The target was an antibiotic biosynthesis monooxygenase from Roseobacteraceae.

Target sequence: MSQTQNIIAEIVTFRLTEGSDPQAFVAAARAIEPMLHAGGHTLSRTLSRDADGLWTDHIIWTSAEAAKAMAEKIMSAPDAAPMMQMIDPEGVVMRHAEIFHLQE

Starting nanobody, numbered sequentially along the chain: QLQLVESGGGLVQPGGSLRLSCEASGFDFSKVWAGWYRQAPGKQRELVAFIFPGGATNYADSVKGRFTISRDNAKNTVYLQMNSLRPEDTAIYYCAAFSIRDLRFDSYWGKGTPVTVSS

Here is the predicted structure of the unmutated complex.
């Protein structure tokens, strides 16, 4: 065993396009759940918005490879279109971090 | 190397039309989130329109029904058709592309093409 794979936190922050309805965005974000759950690589997902309107999509992945594969798939997936249409890509910040400890 | 080159800007009368082009080299527009932003003098840069790899689009409210974004994958080019132009559309128009690769979100910007709508 030359390397150990750790679970990965993916944290994406963004703002919605002007005039977007928060409930419509949540519905669109939920539409990709079948894609995210395919293959068993997504451990959890939390979608939140702060008081200033900054959204956070926080996903825990089984591996960095799973996160990479899904990110590429989402960019071209028709099922992701409704969600992606509502995100202003200027200002998107995407971070990935190895999880060293998870408390239940 | 990654490059975005805009063209098609110019001077046009109110009610006229222009078609902006953005040709990409060094990456494939069919795989990236692409769009147009604009900045008028003394104002913040604002989103005009974008198109993502699946073909869906979004438009600023101020341009809906007048502007159309499209992509020609064979030419690796994104277009902005601007109809019914108004003086308030006067700005420098920037092509932008946004990609996710190797867990990184990267942005790329053209140098801009000026559009002036005036009598």

All structures and binding effects described here were predicted by computation, and none was measured.

## Candidate 1: Phe52→Met and Leu103→Asp

The binder's Phe52, in CDR2, lay against target Met84 and Gln85. Its Leu103, in CDR3, touched target Ala67, Lys68 and His96, and hydrogen-bonded to His96 through its backbone. With Phe52→Met and Leu103→Asp, predicted binding was about the same, so the starting nanobody remained the parent sequence.

The pose shifted, taking Met52 to target Ser76, Ala77 and Pro78 and leaving Asp103 against His96 alone. Binder Tyr37 lost its hydrogen bonds to target Asp88 and Glu90. New contacts, including a hydrogen bond from binder Trp33 to the target's Met75 backbone, may have compensated.

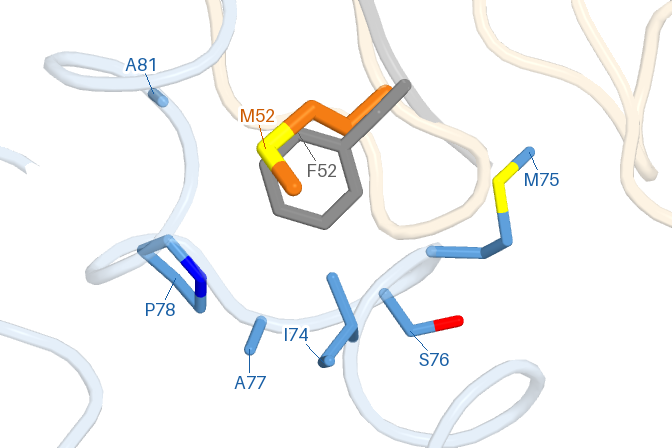
Phe52→Met near target Ser76, Ala77 and Pro78, with the old binder laid onto the new pose (old side chain gray, new one orange, target residues blue). Here and below, any dashes link polar atoms that lie close in one sampled model; some don't hold up in repeat predictions, and the text doesn't count them.

## Candidate 2: Pro53→Ile

Pro53→Ile replaced a CDR2 residue that touched target Met75 and Ser76. By the model, the candidate was no more or less likely to bind, and it was not kept. Isoleucine met the same residues, suggesting that proline's rigid ring was not essential.

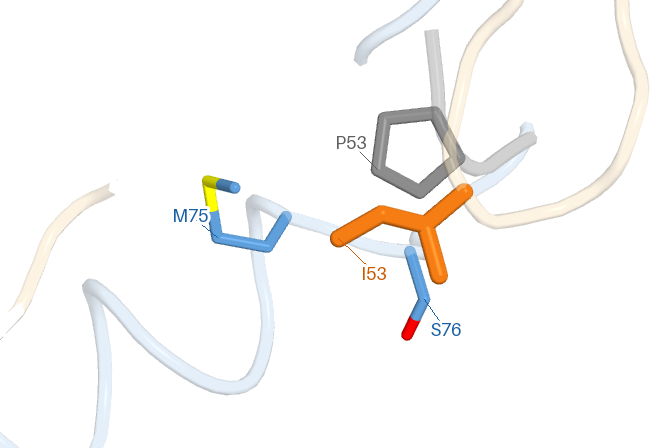
Pro53→Ile beside target Met75 and Ser76.

## Candidate 3: Phe105→Leu

In CDR3, Phe105 rested on target Pro89 and Val92. The Phe105→Leu candidate was predicted to bind more weakly and was dropped. Leucine reached only Val92. Aromatic faces stack well against proline rings, and the smaller, branched side chain probably could not replace that contact.

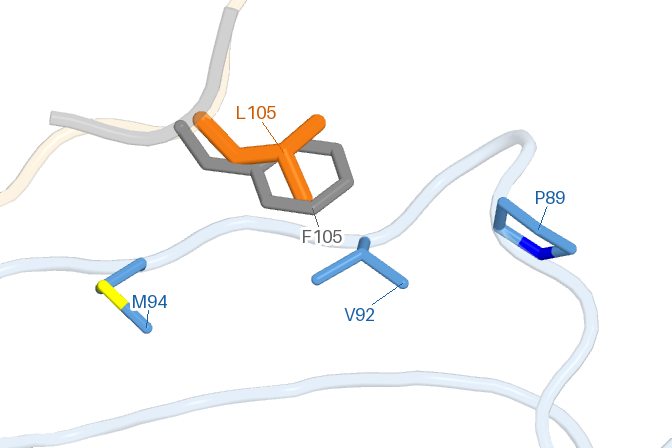
Phe105→Leu with target Pro89, Val92 and Met94.

## Candidate 4: Phe50→Trp

Phe50→Trp enlarged a CDR2 ring that contacted target Thr17, Gln85 and Pro89. Predicted binding held level, and the parent sequence stood. Tryptophan kept Thr17 and Gln85 but lost Pro89, while binder Ile100 picked up target Ala71. The extra bulk seemed only to redistribute contacts.

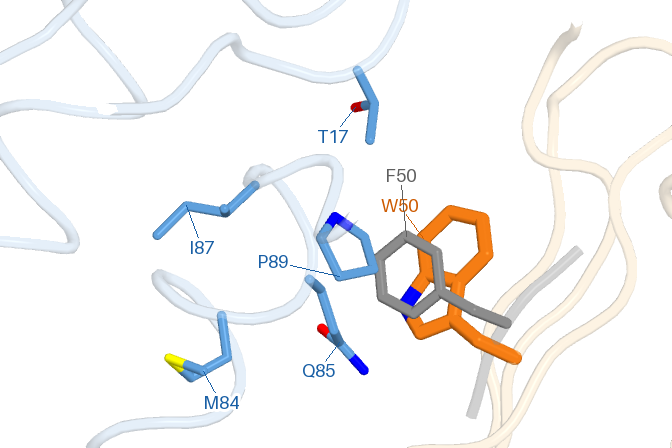
Phe50→Trp among target Thr17, Gln85 and Pro89.

## Candidate 5: Ser107→Glu

Ser107, in CDR3, had no lasting contact with the target. With Ser107→Glu, the nanobody was predicted to bind more tightly, and this became the parent sequence.

Glutamate hydrogen-bonded to the backbone of target Gly91, and binder Ile100 gained contact with target Ala71. A long side chain ending in a carboxylate can reach a backbone amide that serine cannot, although this did not establish that the bond caused the gain.

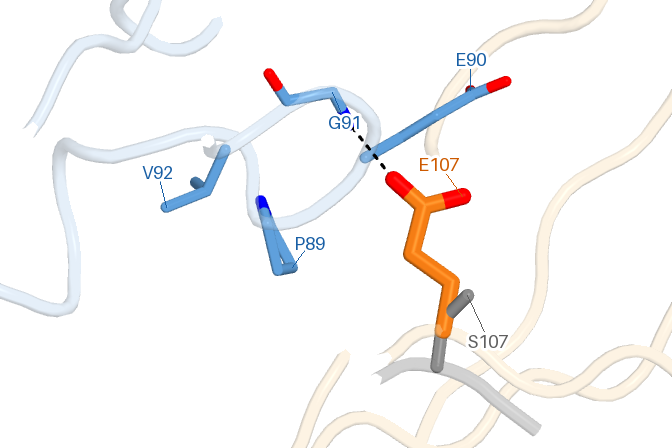
Ser107→Glu beside target Pro89, Glu90, Gly91 and Val92.

## Candidate 6: Arg104→Ser

Arg104→Ser removed a long, positive CDR3 side chain that only grazed target Met94. The mutation made no appreciable difference to predicted binding and was not carried forward. Serine made no persistent contact, so the arginine had probably contributed little.

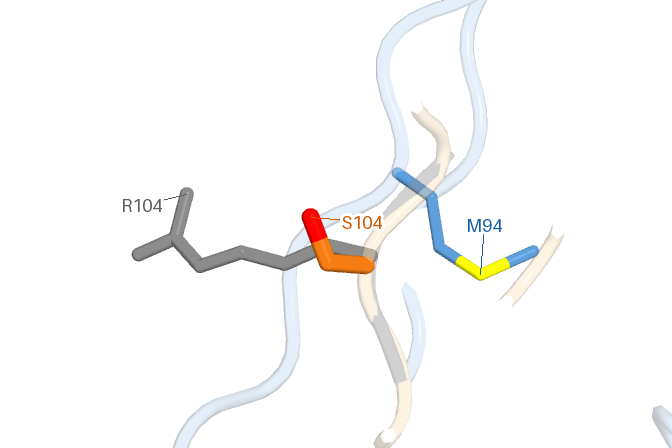
Arg104→Ser near target Met94.

## Candidate 7: Ser99→Leu and Phe105→Trp

This candidate combined Ser99→Leu and Phe105→Trp in CDR3. Ser99 had no regular partner on the target, while Phe105 touched target Pro89 and Val92. The model rated the pair more likely to bind, and both entered the parent sequence.

Trp105 kept those contacts, reached target Met75 and hydrogen-bonded to the Pro89 backbone. Leu99 did not engage the target, and binder Leu103 lost target Ala67. Tryptophan's broader ring and NH donor offered the likelier explanation, but neither mutation was tested alone, and Leu99 could have influenced the loop's shape.

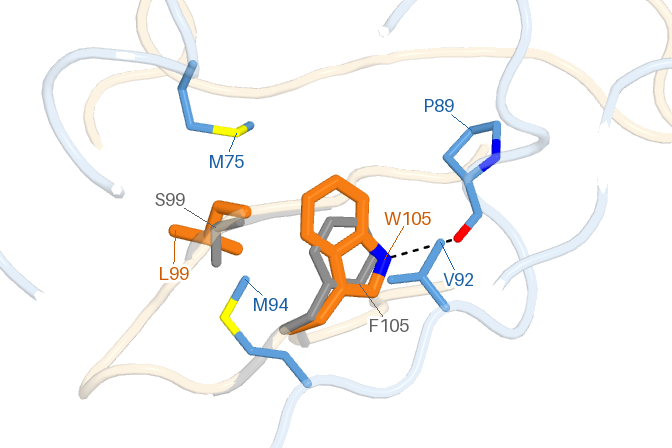
Phe105→Trp and Ser99→Leu with target Met75, Pro89 and Val92.

## Candidate 8: Glu107→Asp

Glu107→Asp shortened the binder side chain that bonded to the target's Gly91 backbone, while preserving its charge. The candidate was predicted to bind about as tightly, and Glu107 stayed. Aspartate formed no stable contact, which suggested that the Gly91 bond was dispensable in this parent sequence.

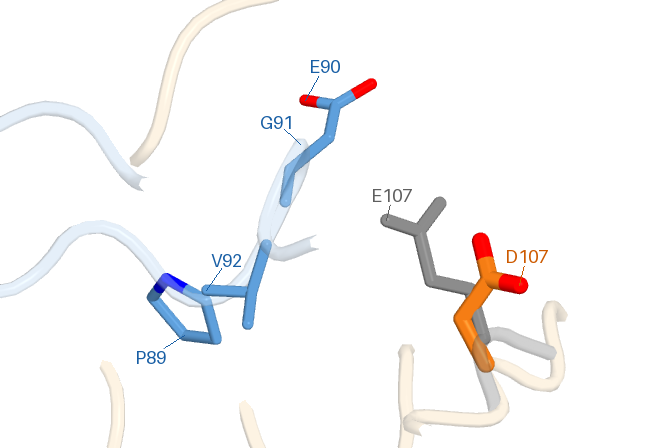
Glu107→Asp near target Glu90 and Gly91.

## Candidate 9: Glu107→Asn

Glu107→Asn replaced the same partner of target Gly91 with a shorter, neutral amide. Modelled binding was essentially unchanged, and the parent sequence was retained. Asparagine only brushed target Pro89 and Glu90. Neither the charge nor the bond appeared necessary, so the contacts did not fully explain glutamate's earlier advantage over serine.

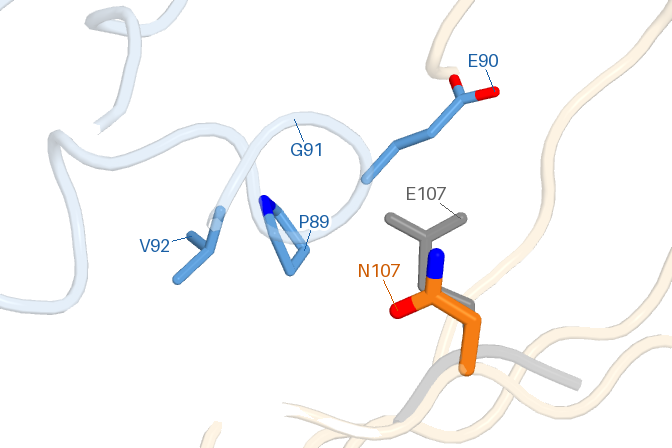
Glu107→Asn with target Pro89, Glu90 and Gly91.

## Candidate 10: Phe50→Ile

In this parent sequence, binder Phe50 lay against target Gln85 and Pro89. Phe50→Ile left the nanobody about as likely to bind, by the model, and was set aside. Isoleucine retained only Pro89, implying that a smaller hydrophobic group could suffice here.

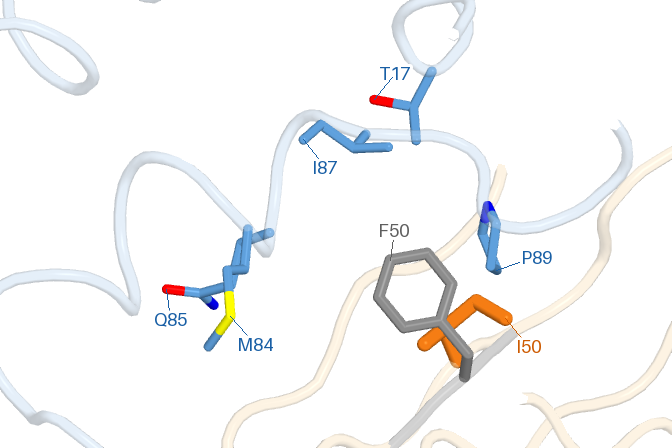
Phe50→Ile facing target Gln85, Ile87 and Pro89.

## Candidate 11: Ile100→Glu and Glu107→Ser

Ile100, in CDR3, sat among target Ala71, Met75 and Met94, and binder Glu107 bonded to target Gly91. Ile100→Glu was paired with the reversion Glu107→Ser. The candidate was predicted to bind far more weakly and was discarded.

Glu100 had only glancing contact with target His96, as did Ser107 with target Val92, and binder Trp105 lost Met75. A carboxylate is costly to bury among nonpolar side chains, which probably explained much of the loss. However, the reversion also undid an earlier gain, and the two effects were not separated.

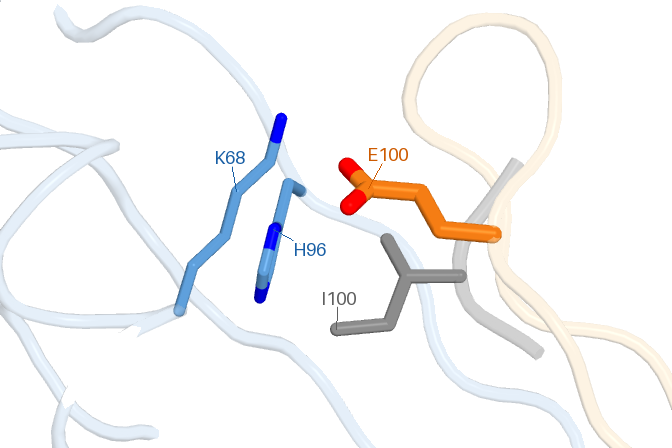
Ile100→Glu near target Lys68 and His96, with the old binder laid onto the new pose.

## Candidate 12: Trp33→Met and Trp105→Tyr

Trp33, in CDR1, covered target Met75, Met84 and Pro89. Binder Trp105 touched target Met75, Pro89 and Val92 and bonded to the Pro89 backbone. Together, Trp33→Met and Trp105→Tyr gave similar predicted binding, and neither was kept.

Met33 held Met75 and Pro89, Tyr105 preserved the backbone bond and the Val92 contact, and binder Leu103 regained target Ala67. A flexible hydrophobic chain and an aromatic hydrogen-bond donor apparently covered much of what the tryptophans had done.

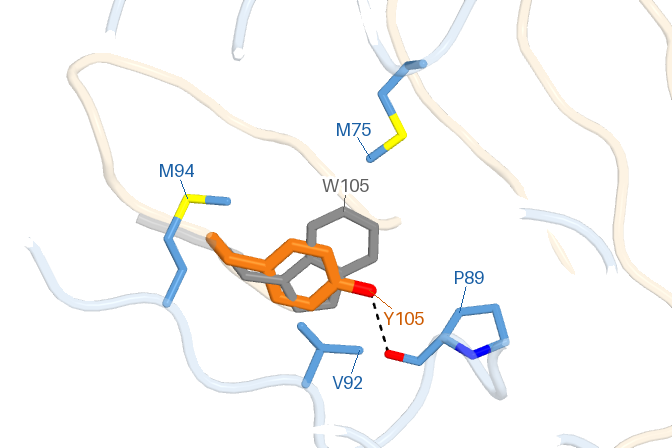
Trp105→Tyr with target Met75, Pro89 and Val92.

## Candidate 13: Phe52→Tyr

Phe52→Tyr added a hydroxyl to the binder ring lying against target Ala81, Met84 and Gln85. The candidate was predicted to bind neither more tightly nor more weakly, so the parent sequence stood. Tyrosine touched only Ala81, hinting that the ring's other contacts had been worth little.

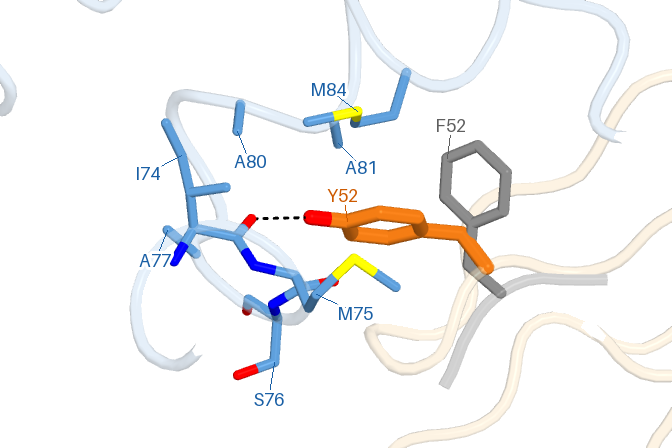
Phe52→Tyr near target Ala80, Ala81 and Met84.

## Candidate 14: Ala56→Thr

Ala56, in CDR2, scarcely reached target Gln85. Predicted binding stayed much the same with Ala56→Thr, which was not adopted. The larger threonine settled against Gln85, but that added contact seemed too minor to matter.

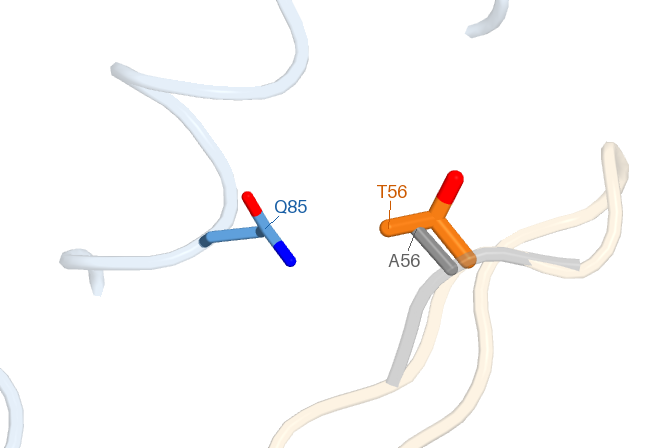
Ala56→Thr beside target Gln85.

## Candidate 15: Phe98→Lys

Phe98→Lys put a positive charge in place of a CDR3 ring that lay across target Pro89 and Glu90. By the model, this candidate was far less likely to bind, and Phe98 was retained.

Lysine touched Pro89 but formed no salt bridge with Glu90. Binder Tyr37 lost its bond to target Asp88, and binder Trp105 lost both its bond and its packing with Pro89. New contacts from binder Trp33 to target Ile87 and binder Pro53 to target Ser76 did not compensate. The phenyl ring probably helped seat this target loop against several binder residues at once.

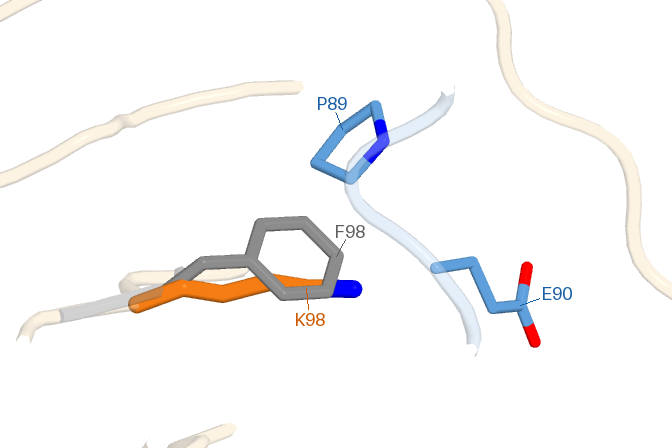
Phe98→Lys with target Pro89 and Glu90.

## Candidate 16: Trp33→Tyr and Trp105→Tyr

Both binder tryptophans touched target Met75 and Pro89, with Trp33 also reaching Met84, and Trp105 reaching Val92 and bonding to the Pro89 backbone. With Trp33→Tyr and Trp105→Tyr, the nanobody was much less likely to bind, by the model, and the pair was rejected.

The binder could not be placed reliably, so its contacts were unknown. Candidate 12 differed only in having methionine at position 33, which implicated Tyr33, at least alongside Tyr105. A rigid ring tipped with a hydroxyl may have suited that nonpolar patch poorly.

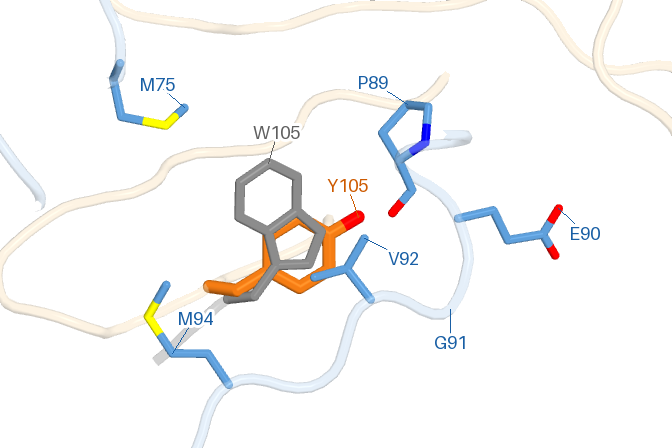
Trp105→Tyr near target Met75, Pro89 and Val92, with the variant laid onto the earlier design's pose.

## Candidate 17: Phe52→Leu

Phe52→Leu exchanged the binder ring against target Ala81, Met84 and Gln85 for a smaller, branched side chain. Tighter binding was predicted, and the mutation joined the parent sequence.

Leucine kept Ala81 and Met84. Nearby, binder Phe50 gained target Ile87, and binder Asn58 touched and hydrogen-bonded to target Thr17, although binder Ile100 lost target Ala71. The compact leucine may have let CDR2 settle against this helix better than either aromatic ring did. Methionine had been tried only alongside another mutation, so it offered no clean comparison.

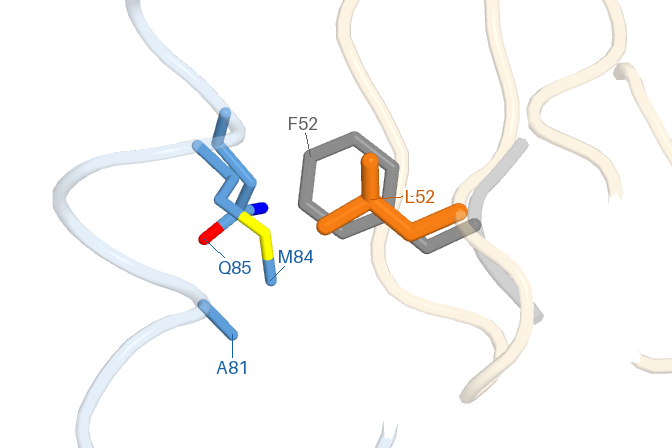
Phe52→Leu with target Ala81, Met84 and Gln85.

## Candidate 18: Phe50→Tyr and Thr57→Arg

Binder Phe50 now contacted target Thr17, Gln85, Ile87 and Pro89, and the backbone of Thr57, also in CDR2, bonded to Gln85. Phe50→Tyr with Thr57→Arg left predicted binding about where it was, and neither was carried forward.

Tyr50 hydrogen-bonded to the target backbone at Met84, Gln85 and Ile87, while Arg57 kept the main-chain bond. Binder Trp33 and Ile100 gained target Ile87 and Ala71, respectively, but binder Asn58 lost Thr17. That loss, and the cost of stripping water from the hydroxyl, may have cancelled the gains.

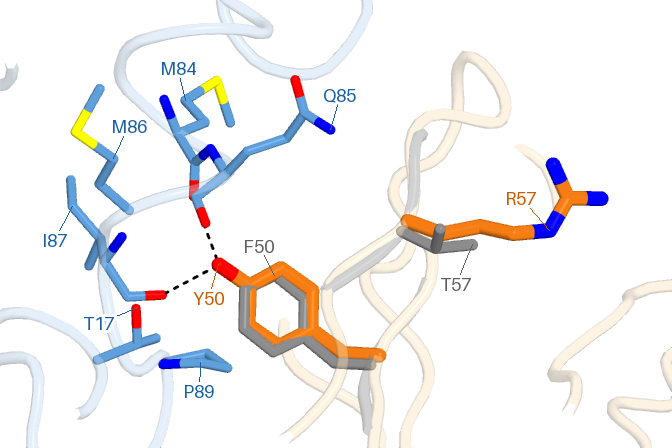
Phe50→Tyr and Thr57→Arg with target Thr17, Met84, Gln85 and Ile87.

## Candidate 19: Trp105→Ser

Trp105→Ser removed the binder ring that covered target Pro89 and Val92 and bonded to the Pro89 backbone. The candidate was predicted to bind more weakly and was not kept.

Serine hydrogen-bonded to the target backbone at Val92 and Met94. Binder Trp33 gained target Ile87, while binder Asn58 lost its bond to target Thr17. As with leucine at this position, the missing aromatic surface was the likely cause, and new polar contacts did not make up for it.

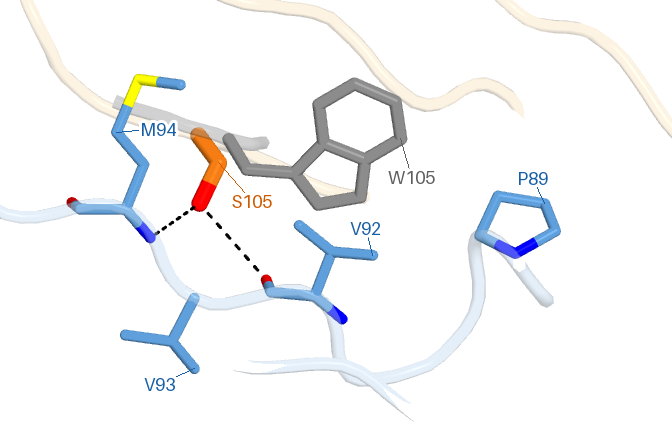
Trp105→Ser beside target Pro89, Val92 and Met94.

## What the predictions favored

The best design was candidate 17, carrying Phe52→Leu, Ser99→Leu, Phe105→Trp and Ser107→Glu. It had a confidently modelled interface and was predicted to bind far more tightly than the starting nanobody.

Final sequence: QLQLVESGGGLVQPGGSLRLSCEASGFDFSKVWAGWYRQAPGKQRELVAFILPGGATNYADSVKGRFTISRDNAKNTVYLQMNSLRPEDTAIYYCAAFLIRDLRWDEYWGKGTPVTVSS

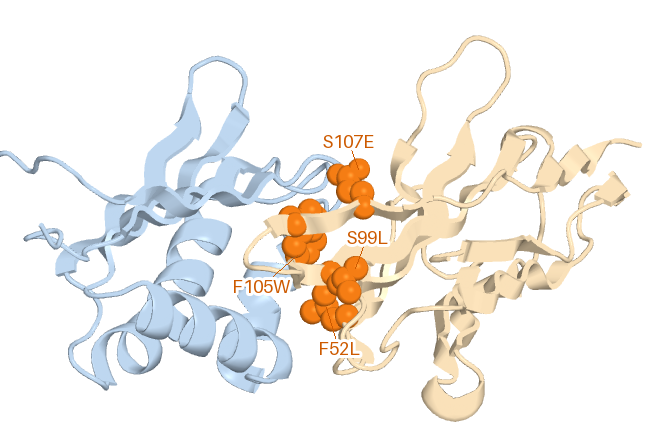
The whole final complex, with the target pale blue, the binder pale orange and the side chains that differ from the start as orange spheres.

The predictions favored a binder that surrounded the target loop from Asp88 to Val92 with aromatic side chains. That meant phenylalanine at binder position 98 and a ring at 105, where tryptophan and tyrosine could also bond to the target backbone. Framework residues completed the site: Tyr37 hydrogen-bonded to target Asp88 and Glu90, Arg45 formed a salt bridge with Glu90, and Trp109 lay against it. These three were never mutated, so their importance was untested.

Against the target's Met75, Met84 and Met94, the model favored nonpolar binder residues: tryptophan at 33 (or methionine, alongside Tyr105), leucine at 52 and isoleucine at 100. Glutamate at binder position 107 did better than serine, though aspartate and asparagine later served about as well. Binder positions 50, 53, 56, 57 and 104 tolerated the mutations tried without benefit.

The changes to avoid, by these predictions, were lysine at 98, leucine or serine at 105, tyrosine at both 33 and 105, and glutamate at 100 together with serine at 107. Added hydrogen bonds did not reliably tighten predicted binding, and preserving the hydrophobic fit appeared to matter more.